Shaping a minibinder against a Paenibacillus 3D domain

A helical tyrosine, offering both an aromatic face and hydrogen-bonding groups, was the most distinctive residue of the site on the target, a 3D domain-containing protein from Paenibacillus. All structures and binding outcomes described here came from computation, and none from experiment.

The target sequence was: MVLPKPELPAKRVVEPADRAMPVLAPRLEQILETQKVTATGYTAGVESTGKTPKHPQYGITYSGVKVRRDKETVSTIAADPKLFPMGSILYIPGYGYGIVADTGSAIKGNKIDLYFPTTKQVYKEWGKKDVEVQVIKQGAGKCTEQMLAELSKAIDVYKTVPDSWLDKAI

The starting 76-residue minibinder was: QKKKFEMSGYFEYKNGKIIGPIEFEEQEIENDEELLEFMIRMLEQVLKKVPLSPENREDVRERIEELREELEEVRQ

Backbone model:
Amino acid sequence: MVLPKPELPAKRVVEPADRAMPVLAPRLEQILETQKVTATGYTAGVESTGKTPKHPQYGITYSGVKVRRDKETVSTIAADPKLFPMGSILYIPGYGYGIVADTGSAIKGNKIDLYFPTTKQVYKEWGKKDVEVQVIKQGAGKCTEQMLAELSKAIDVYKTVPDSWLDKAI
Amino acid sequence: QKKKFEMSGYFEYKNGKIIGPIEFEEQEIENDEELLEFMIRMLEQVLKKVPLSPENREDVRERIEELREELEEVRQ
């Protein structure tokens, strides 16, 4: 007997904010857990990091990758590595896919910080929200540029994170 | 459109001492004029609270001037 395909979330659970997103939310089978978090926004700028463009580490996350905002593939985010180890992949309704690449002294517990290139985009695209994020991969403690490139390409092609990518050891 | 808005940030400071976050009060912002006014106030707080080198302080002042010019254009 072929098991009936559950339409939810095998067809994706789509919240109203997600209907305009260029990516598909995860299927139910891909979700390891759902967590309620407070999500704020941050930039690479001095207002968020204390660094200016002249700083040698400007735009470089704790994991060593460059900050990235891309609605169509994957963005880097900051989270508490005790809850969301580096390399964890989340779906954040209204923001898209995020991979944990960064951290900060104020980002602890069920608080995450979403990267945006500018303060105007933090305001216009997000603001501040409590949101239920969907964890689809628990990170192994690393987020590398190669992982970002491979994940970005997969999402660009499939409009979601394919199972073949999630089955990888890293 | 009126929206609640809050930013936070964090810093690492010399000798491993962490200074953060700069807490900006939650705002209700309706338009670009109000957003630009908030952004200017935010950077003014950075100048007051963040221990910046003289070069970095000048970079922030230049950014504030750019925002003030943009604000003036929006008001016209």
């Amino acid at each position: 007997m072929v098991l009936p395909k559950p339409e939810l979330p095998a067809k994706r659970v789509v919240e109203p904010a997600d209907r305009a997103m260029p990516v598909l939310a995860p299927r139910l089978e891909q979700i390891l857990e759902t967590q309620k978090v407070t999500a704020t926004g941050y930039t690479a700028g001095v207002e968020s990091t204390g660094k200016t463009p002249k700083h040698p580490q400007y735009g470089i996350t704790y994991s060593g990758v460059k900050v990235r905002r891309d609605k169509e593939t994957v963005s880097t985010i900051a989270a508490d590595p005790k809850l969301f180890p580096m390399g964890s992949i989340l779906y954040i309704p209204g923001y898209g896919y995020g991979i944990v690449a960064d951290t900060g002294s104020a980002i602890k517990g069920n608080k995450i910080d979403l990267y945006f290139p500018t303060t105007k985009q933090v305001y216009k695209e997000w603001g501040k929200k409590d949101v239920e994020v969907q964890v689809i991969k628990q990170g192994a403690g690393k987020c590398t540029e190669q992982m970002l490139a491979e994940l970005s390409k997969a999402i660009d092609v499939y409009k979601t994170v394919p199972d073949s990518w999630l089955d990888k050891a890293i | 459109q009126k929206k609640k808005f809050e930013m936070s940030g964090y810093f690492e400071y010399k000798n491993g001492k962490i200074i953060g976050p700069i807490e900006f009060e939650e705002q209700e912002i309706e338009n670009d004029e109000e957003l630009l006014e908030f952004m200017i106030r935010m950077l003014e707080q950075v100048l007051k609270k963040v221990p910046l080198s003289p070069e970095n302080r000048e970079d922030v002042r230049e950014r504030i001037e750019e925002l003030r010019e943009e604000l003036e254009e929006v008001r016209q």

Initially, binder Lys3, Phe5, Ile29 and Leu35 surrounded that tyrosine, target Tyr123. The binder's first strand reached target Ser48, its first helix lay against target Thr119 and Lys120, and its second helix formed salt bridges with target Lys54 and Lys120. Each variant mutated the binder and was judged against the best design so far.

With valine in place of Phe5 and serine in place of Pro21, predicted binding went down. On the binder's two strands, Phe5 had rested against target Val122 and Tyr123, and Pro21 against target Ala106. Less hydrophobic contact may have been responsible, but the variant could not be placed reliably and was dropped.

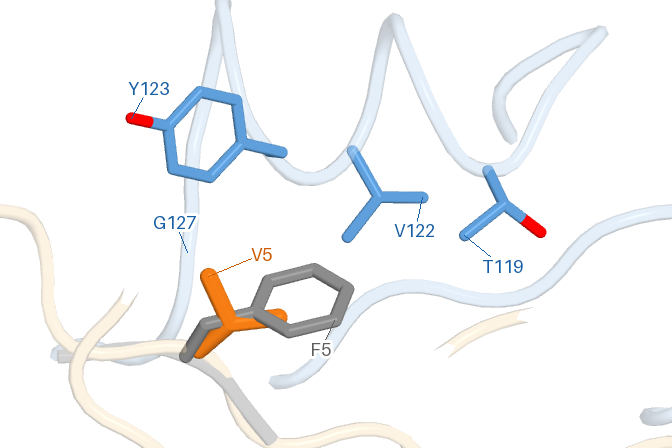
Valine (orange, new) in place of binder Phe5 (gray, old), with target Thr119, Val122, Tyr123 and Gly127 in blue. Here and below, any dashes link polar atoms that lie close in one sampled model; the text goes by what most predictions agree on, which may be fewer bonds.

For methionine in place of both Gln1 and Phe5, the prediction was that binding held. Flexible, nonpolar Met5 kept the ring's contacts with target Val122 and Tyr123, suggesting that aromaticity was dispensable. Terminal Met1 added a backbone hydrogen bond to that tyrosine, but neither mutation was kept.

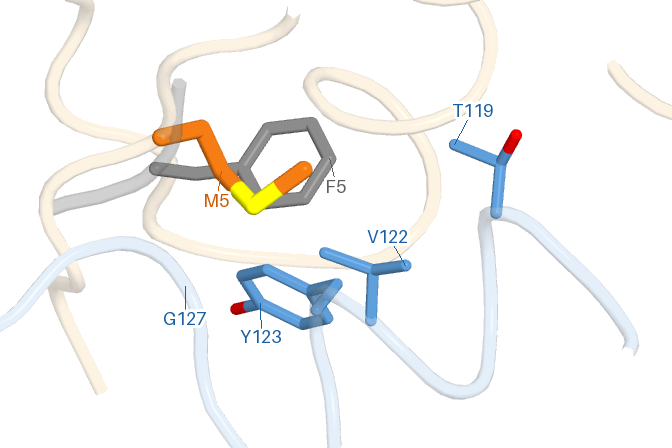
Methionine in place of binder Phe5, beside target Val122 and Tyr123.

Valine in place of Ile29, with glutamate in place of Asp32, seemed to hurt modelled binding. The binder's loop residue Ile29 had leaned on target Tyr123 and bonded to it through its backbone, whereas Asp32 only grazed target Lys124. Shortening the isoleucine perhaps loosened that packing, although this rejected variant gave no dependable structure.

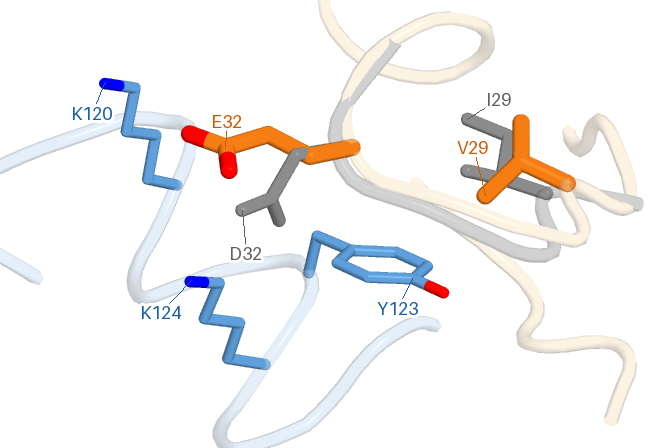
Valine and glutamate in place of binder Ile29 and Asp32, overlaid on the earlier pose near target Tyr123 and Lys124.

With methionine in place of Pro21, phenylalanine in place of Glu30 and glutamine in place of Asp59, computed binding fell. Neutral glutamine could not reproduce the salt bridge from binder Asp59 to target Lys54. With three mutations and an uncertain placement, however, the cause stayed open, and the starting design remained.

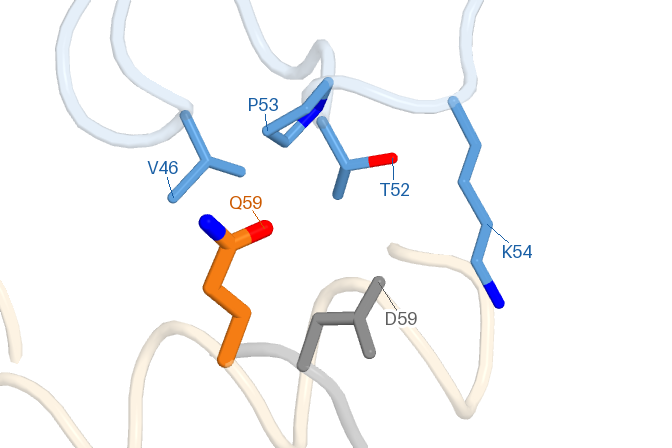
Glutamine in place of binder Asp59, near target Thr52 and Lys54.

For serine in place of both Tyr10 and Pro21, the predicted consequence was better binding. On the first strand, Ser10 kept the backbone pairing with target Ser48 and traded the tyrosine's contacts at target Thr103 and Gly104 for hydrogen bonds to target Ser105. Ser21 lost the packing against target Ala106. A small hydroxyl plausibly suited this polar loop, and both mutations were carried forward.

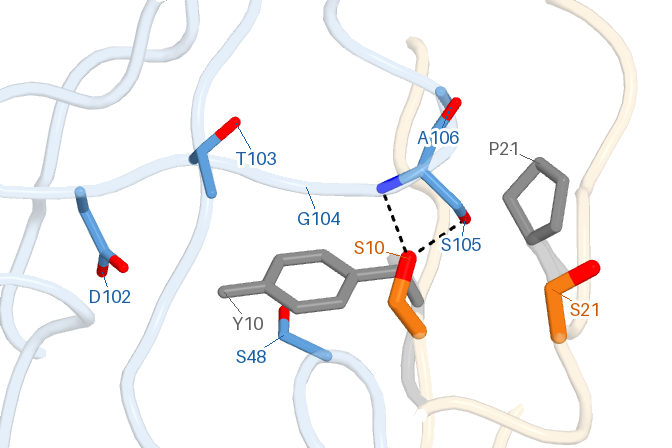
Serines in place of binder Tyr10 and Pro21, with target Ser48, Thr103, Ser105 and Ala106.

Aspartate in place of Ile18 seemed to do little to predicted binding. Neither residue at this binder loop position touched the target steadily, and binder Phe5 lost its contact with target Thr119 at no evident cost. Isoleucine stayed.

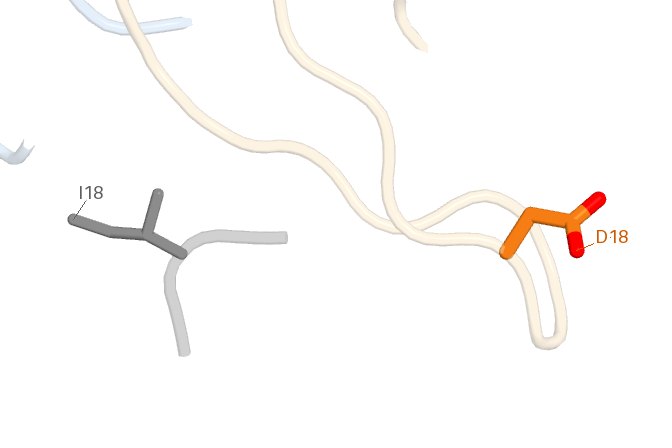
Aspartate in place of binder Ile18, with the old binder overlaid and no target residue near enough to draw.

With leucine in place of Phe24 and aspartate in place of Glu30, expected binding dropped sharply. The original residues had only brushed target Glu47 and Tyr123, respectively, so their contacts did not explain the loss. No convincing complex emerged, and the pair was discarded.

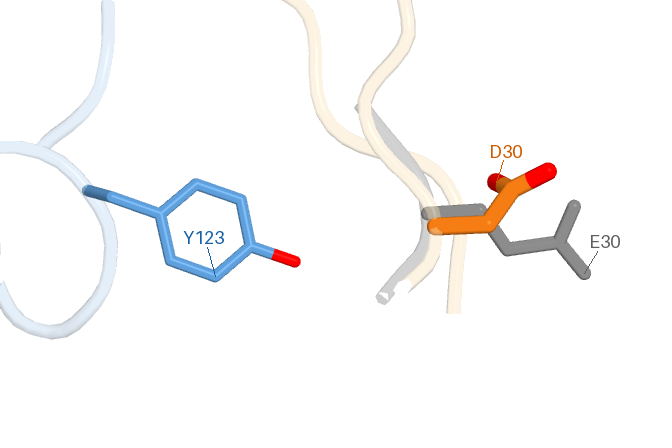
Aspartate in place of binder Glu30, beside target Tyr123.

For isoleucine in place of Glu70, the prediction was much worse binding. This glutamate on the binder's second helix had formed a salt bridge with target Lys120, which a hydrocarbon side chain could not replace. The variant's placement was uncertain, but the lone mutation suggested that the charge pair mattered. Glutamate was retained.

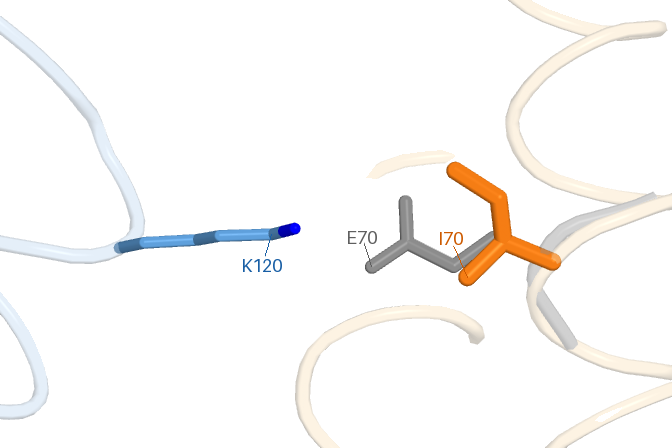
Isoleucine in place of binder Glu70, overlaid on the earlier pose beside target Lys120.

Threonine in place of Val60 seemed to help computed binding and was kept. On the second helix, valine had packed against target Val46, while the similarly sized but more polar threonine only skimmed target Val46 and Thr52. The benefit may have been indirect, since binder Phe5, Gly20 and Leu52 gained contacts with target Gly127, Ser105 and Gly50, respectively.

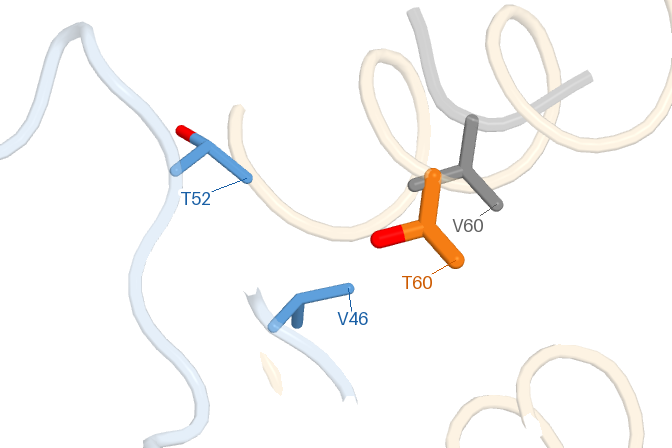
Threonine in place of binder Val60, near target Val46 and Thr52.

With glutamate in place of both Lys4 and Asp59, predicted binding fell steeply. Binder position 4 lost its backbone pairing with target Lys128, and position 59 exchanged a salt bridge to target Lys54 for a hydrogen bond to target Thr52. Either loss could have contributed, and the variant was rejected.

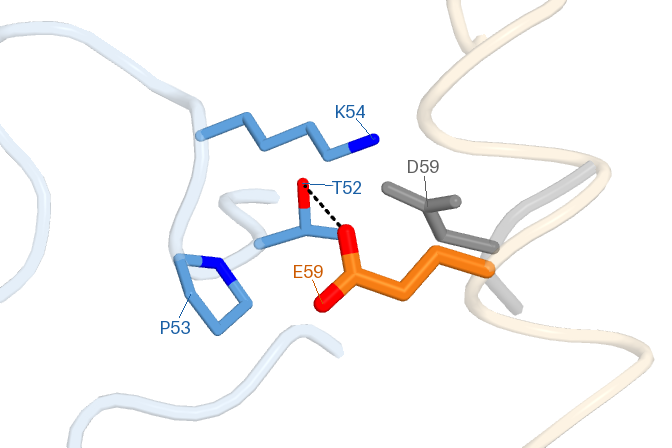
Glutamate in place of binder Asp59, with target Thr52, Pro53 and Lys54.

For tryptophan in place of Lys3, arginine in place of Val46 and glutamine in place of Asn56, modelled binding worsened greatly. Binder Lys3 had hydrogen-bonded to the backbone of target Tyr123 and Lys124, and binder Asn56 to target Thr52, while the valine made little contact. Larger side chains may have disrupted those bonds, but the discarded variant had no trustworthy placement.

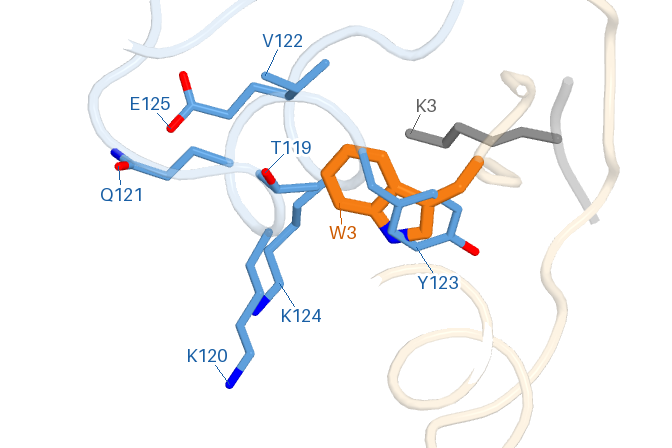
Tryptophan in place of binder Lys3, overlaid on the earlier pose near target Tyr123 and Lys124.

Glycine in place of Glu6, tyrosine in place of Phe11 and glutamate in place of Asp59 together seemed to help predicted binding. Tyr11, with its added hydroxyl, still covered target Thr49 and Gly50 and now bonded to the backbone of target Glu47. Gly6 gave up salt bridges to target Lys111 and Lys128, although binder Glu23 picked up the former. Glu59 again left target Lys54 for Thr52. All three were carried forward, with no way to apportion credit.

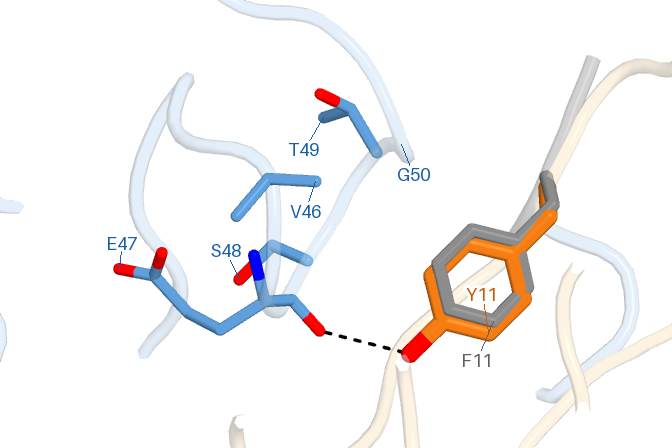
Tyrosine in place of binder Phe11, with target Glu47, Thr49 and Gly50.

With arginine in place of Lys3, phenylalanine in place of Leu35 and glutamine in place of Glu59, computed binding went far down. Binder Lys3 and Leu35 had both flanked target Tyr123, so bulkier replacements may have crowded it. No reliable structure could confirm this, and none was kept.

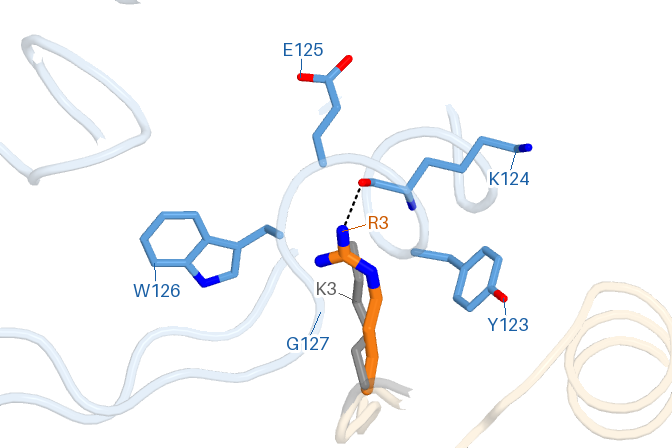
Arginine in place of binder Lys3, near target Tyr123 and Lys124.

For proline in place of Glu26 and aspartate in place of Glu59, the predicted result was far weaker binding. Asp59 regained the salt bridge to target Lys54, but Pro26 lost one to target Lys128, and binder Lys4 lost its backbone bond there too. Proline, lacking an amide hydrogen, may have distorted the second strand. The pair was dropped.

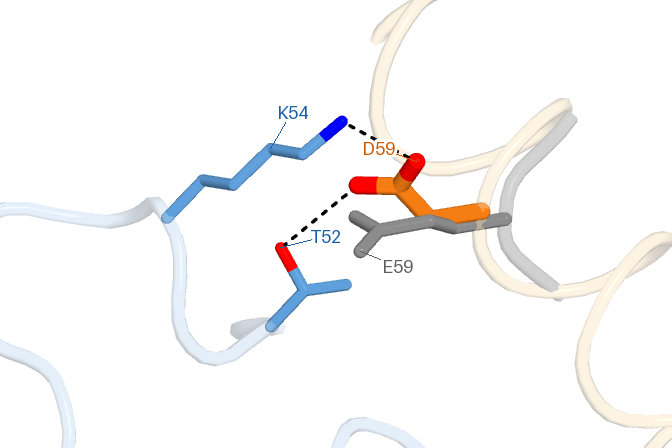
Aspartate in place of binder Glu59, with target Thr52 and Lys54.

Arginine in place of Lys3, with tyrosine in place of Phe5, seemed to hurt modelled binding badly. Phe5 had nestled among target Thr119, Val122, Tyr123 and Gly127, where a hydroxyl might be costly to bury. Arginine might equally have disturbed the lysine's hydrogen bonds. The geometry remained unresolved, and neither mutation was adopted.

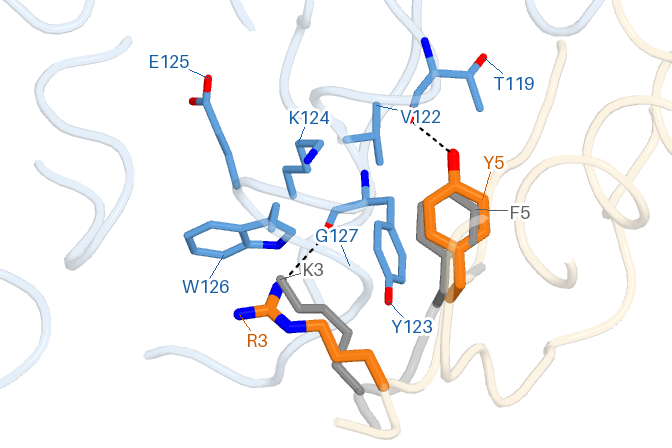
Tyrosine and arginine in place of binder Phe5 and Lys3, near target Val122, Tyr123 and Lys124.

With isoleucine in place of Phe5 and glutamate in place of Lys48, predicted binding went up, and both were kept. Ile5 retained only the contacts with target Val122 and Tyr123, but binder Gly6 gained backbone hydrogen bonds to target Gly41 and Gly127. The smaller, strand-favoring isoleucine perhaps let the backbones approach. Binder position 48 made no lasting contact, although a longer-range charge effect remained possible.

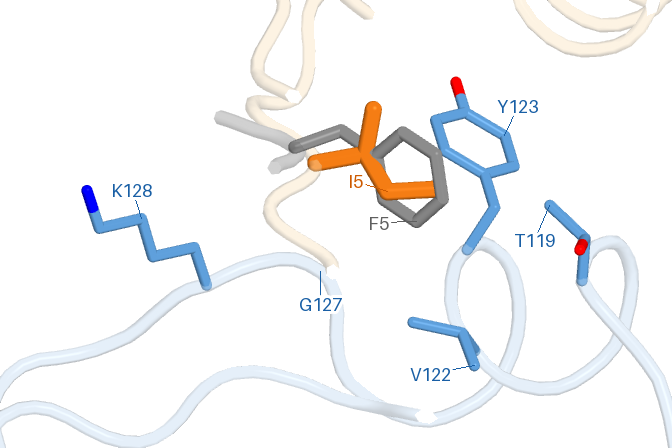
Isoleucine in place of binder Phe5, with target Val122, Tyr123 and Gly127.

For glutamate in place of Lys4 and aspartate in place of Ile18, computed binding held, and neither was kept. Where lysine had simply rested against target Lys128, Glu4 added a salt bridge and a backbone bond without clear benefit, while Asp18 made no steady contact. The earlier loss with glutamates at binder positions 4 and 59 therefore probably depended on the surrounding sequence.

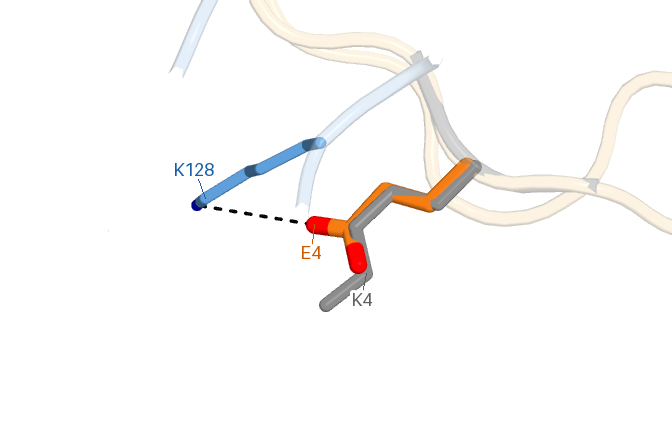
Glutamate in place of binder Lys4, beside target Lys128.

The best design overall carried Ile5, Gly6, Ser10, Tyr11, Ser21, Glu48, Glu59 and Thr60, and was predicted to bind far better than the start, with a confidently modelled interface.

Its sequence was: QKKKIGMSGSYEYKNGKIIGSIEFEEQEIENDEELLEFMIRMLEQVLEKVPLSPENREETRERIEELREELEEVRQ

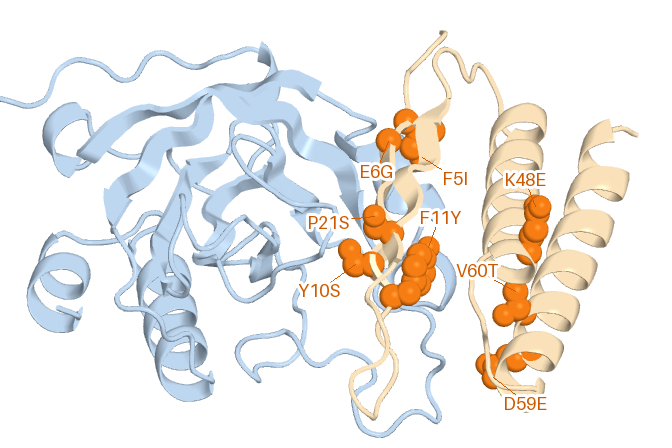
The final complex, with the target pale blue, the binder pale orange and the mutated side chains as orange spheres.

The predictions favored a binder that enclosed target Tyr123 with Lys3 and nonpolar side chains at positions 5, 29 and 35, while Met39 and Met42 covered target Thr119. At binder position 5, isoleucine accompanied a gain and methionine was tolerated, whereas valine and tyrosine accompanied losses, always alongside another mutation. Along the first strand, the favored design used small residues at positions 6, 8 and 10 to pair backbones with target Gly41, Gly127 and Ser48, followed by a tyrosine at 11. On the second helix, it used Glu55 and Glu70 opposite target Lys54 and Lys120, Asn56 and Glu59 to bond with target Thr52, and threonine at 60. The predictions argued against a hydrophobic replacement for binder Glu70 and, less certainly because those mutations came in combination, against bulkier residues at position 3, a shorter one at 29 or proline at 26.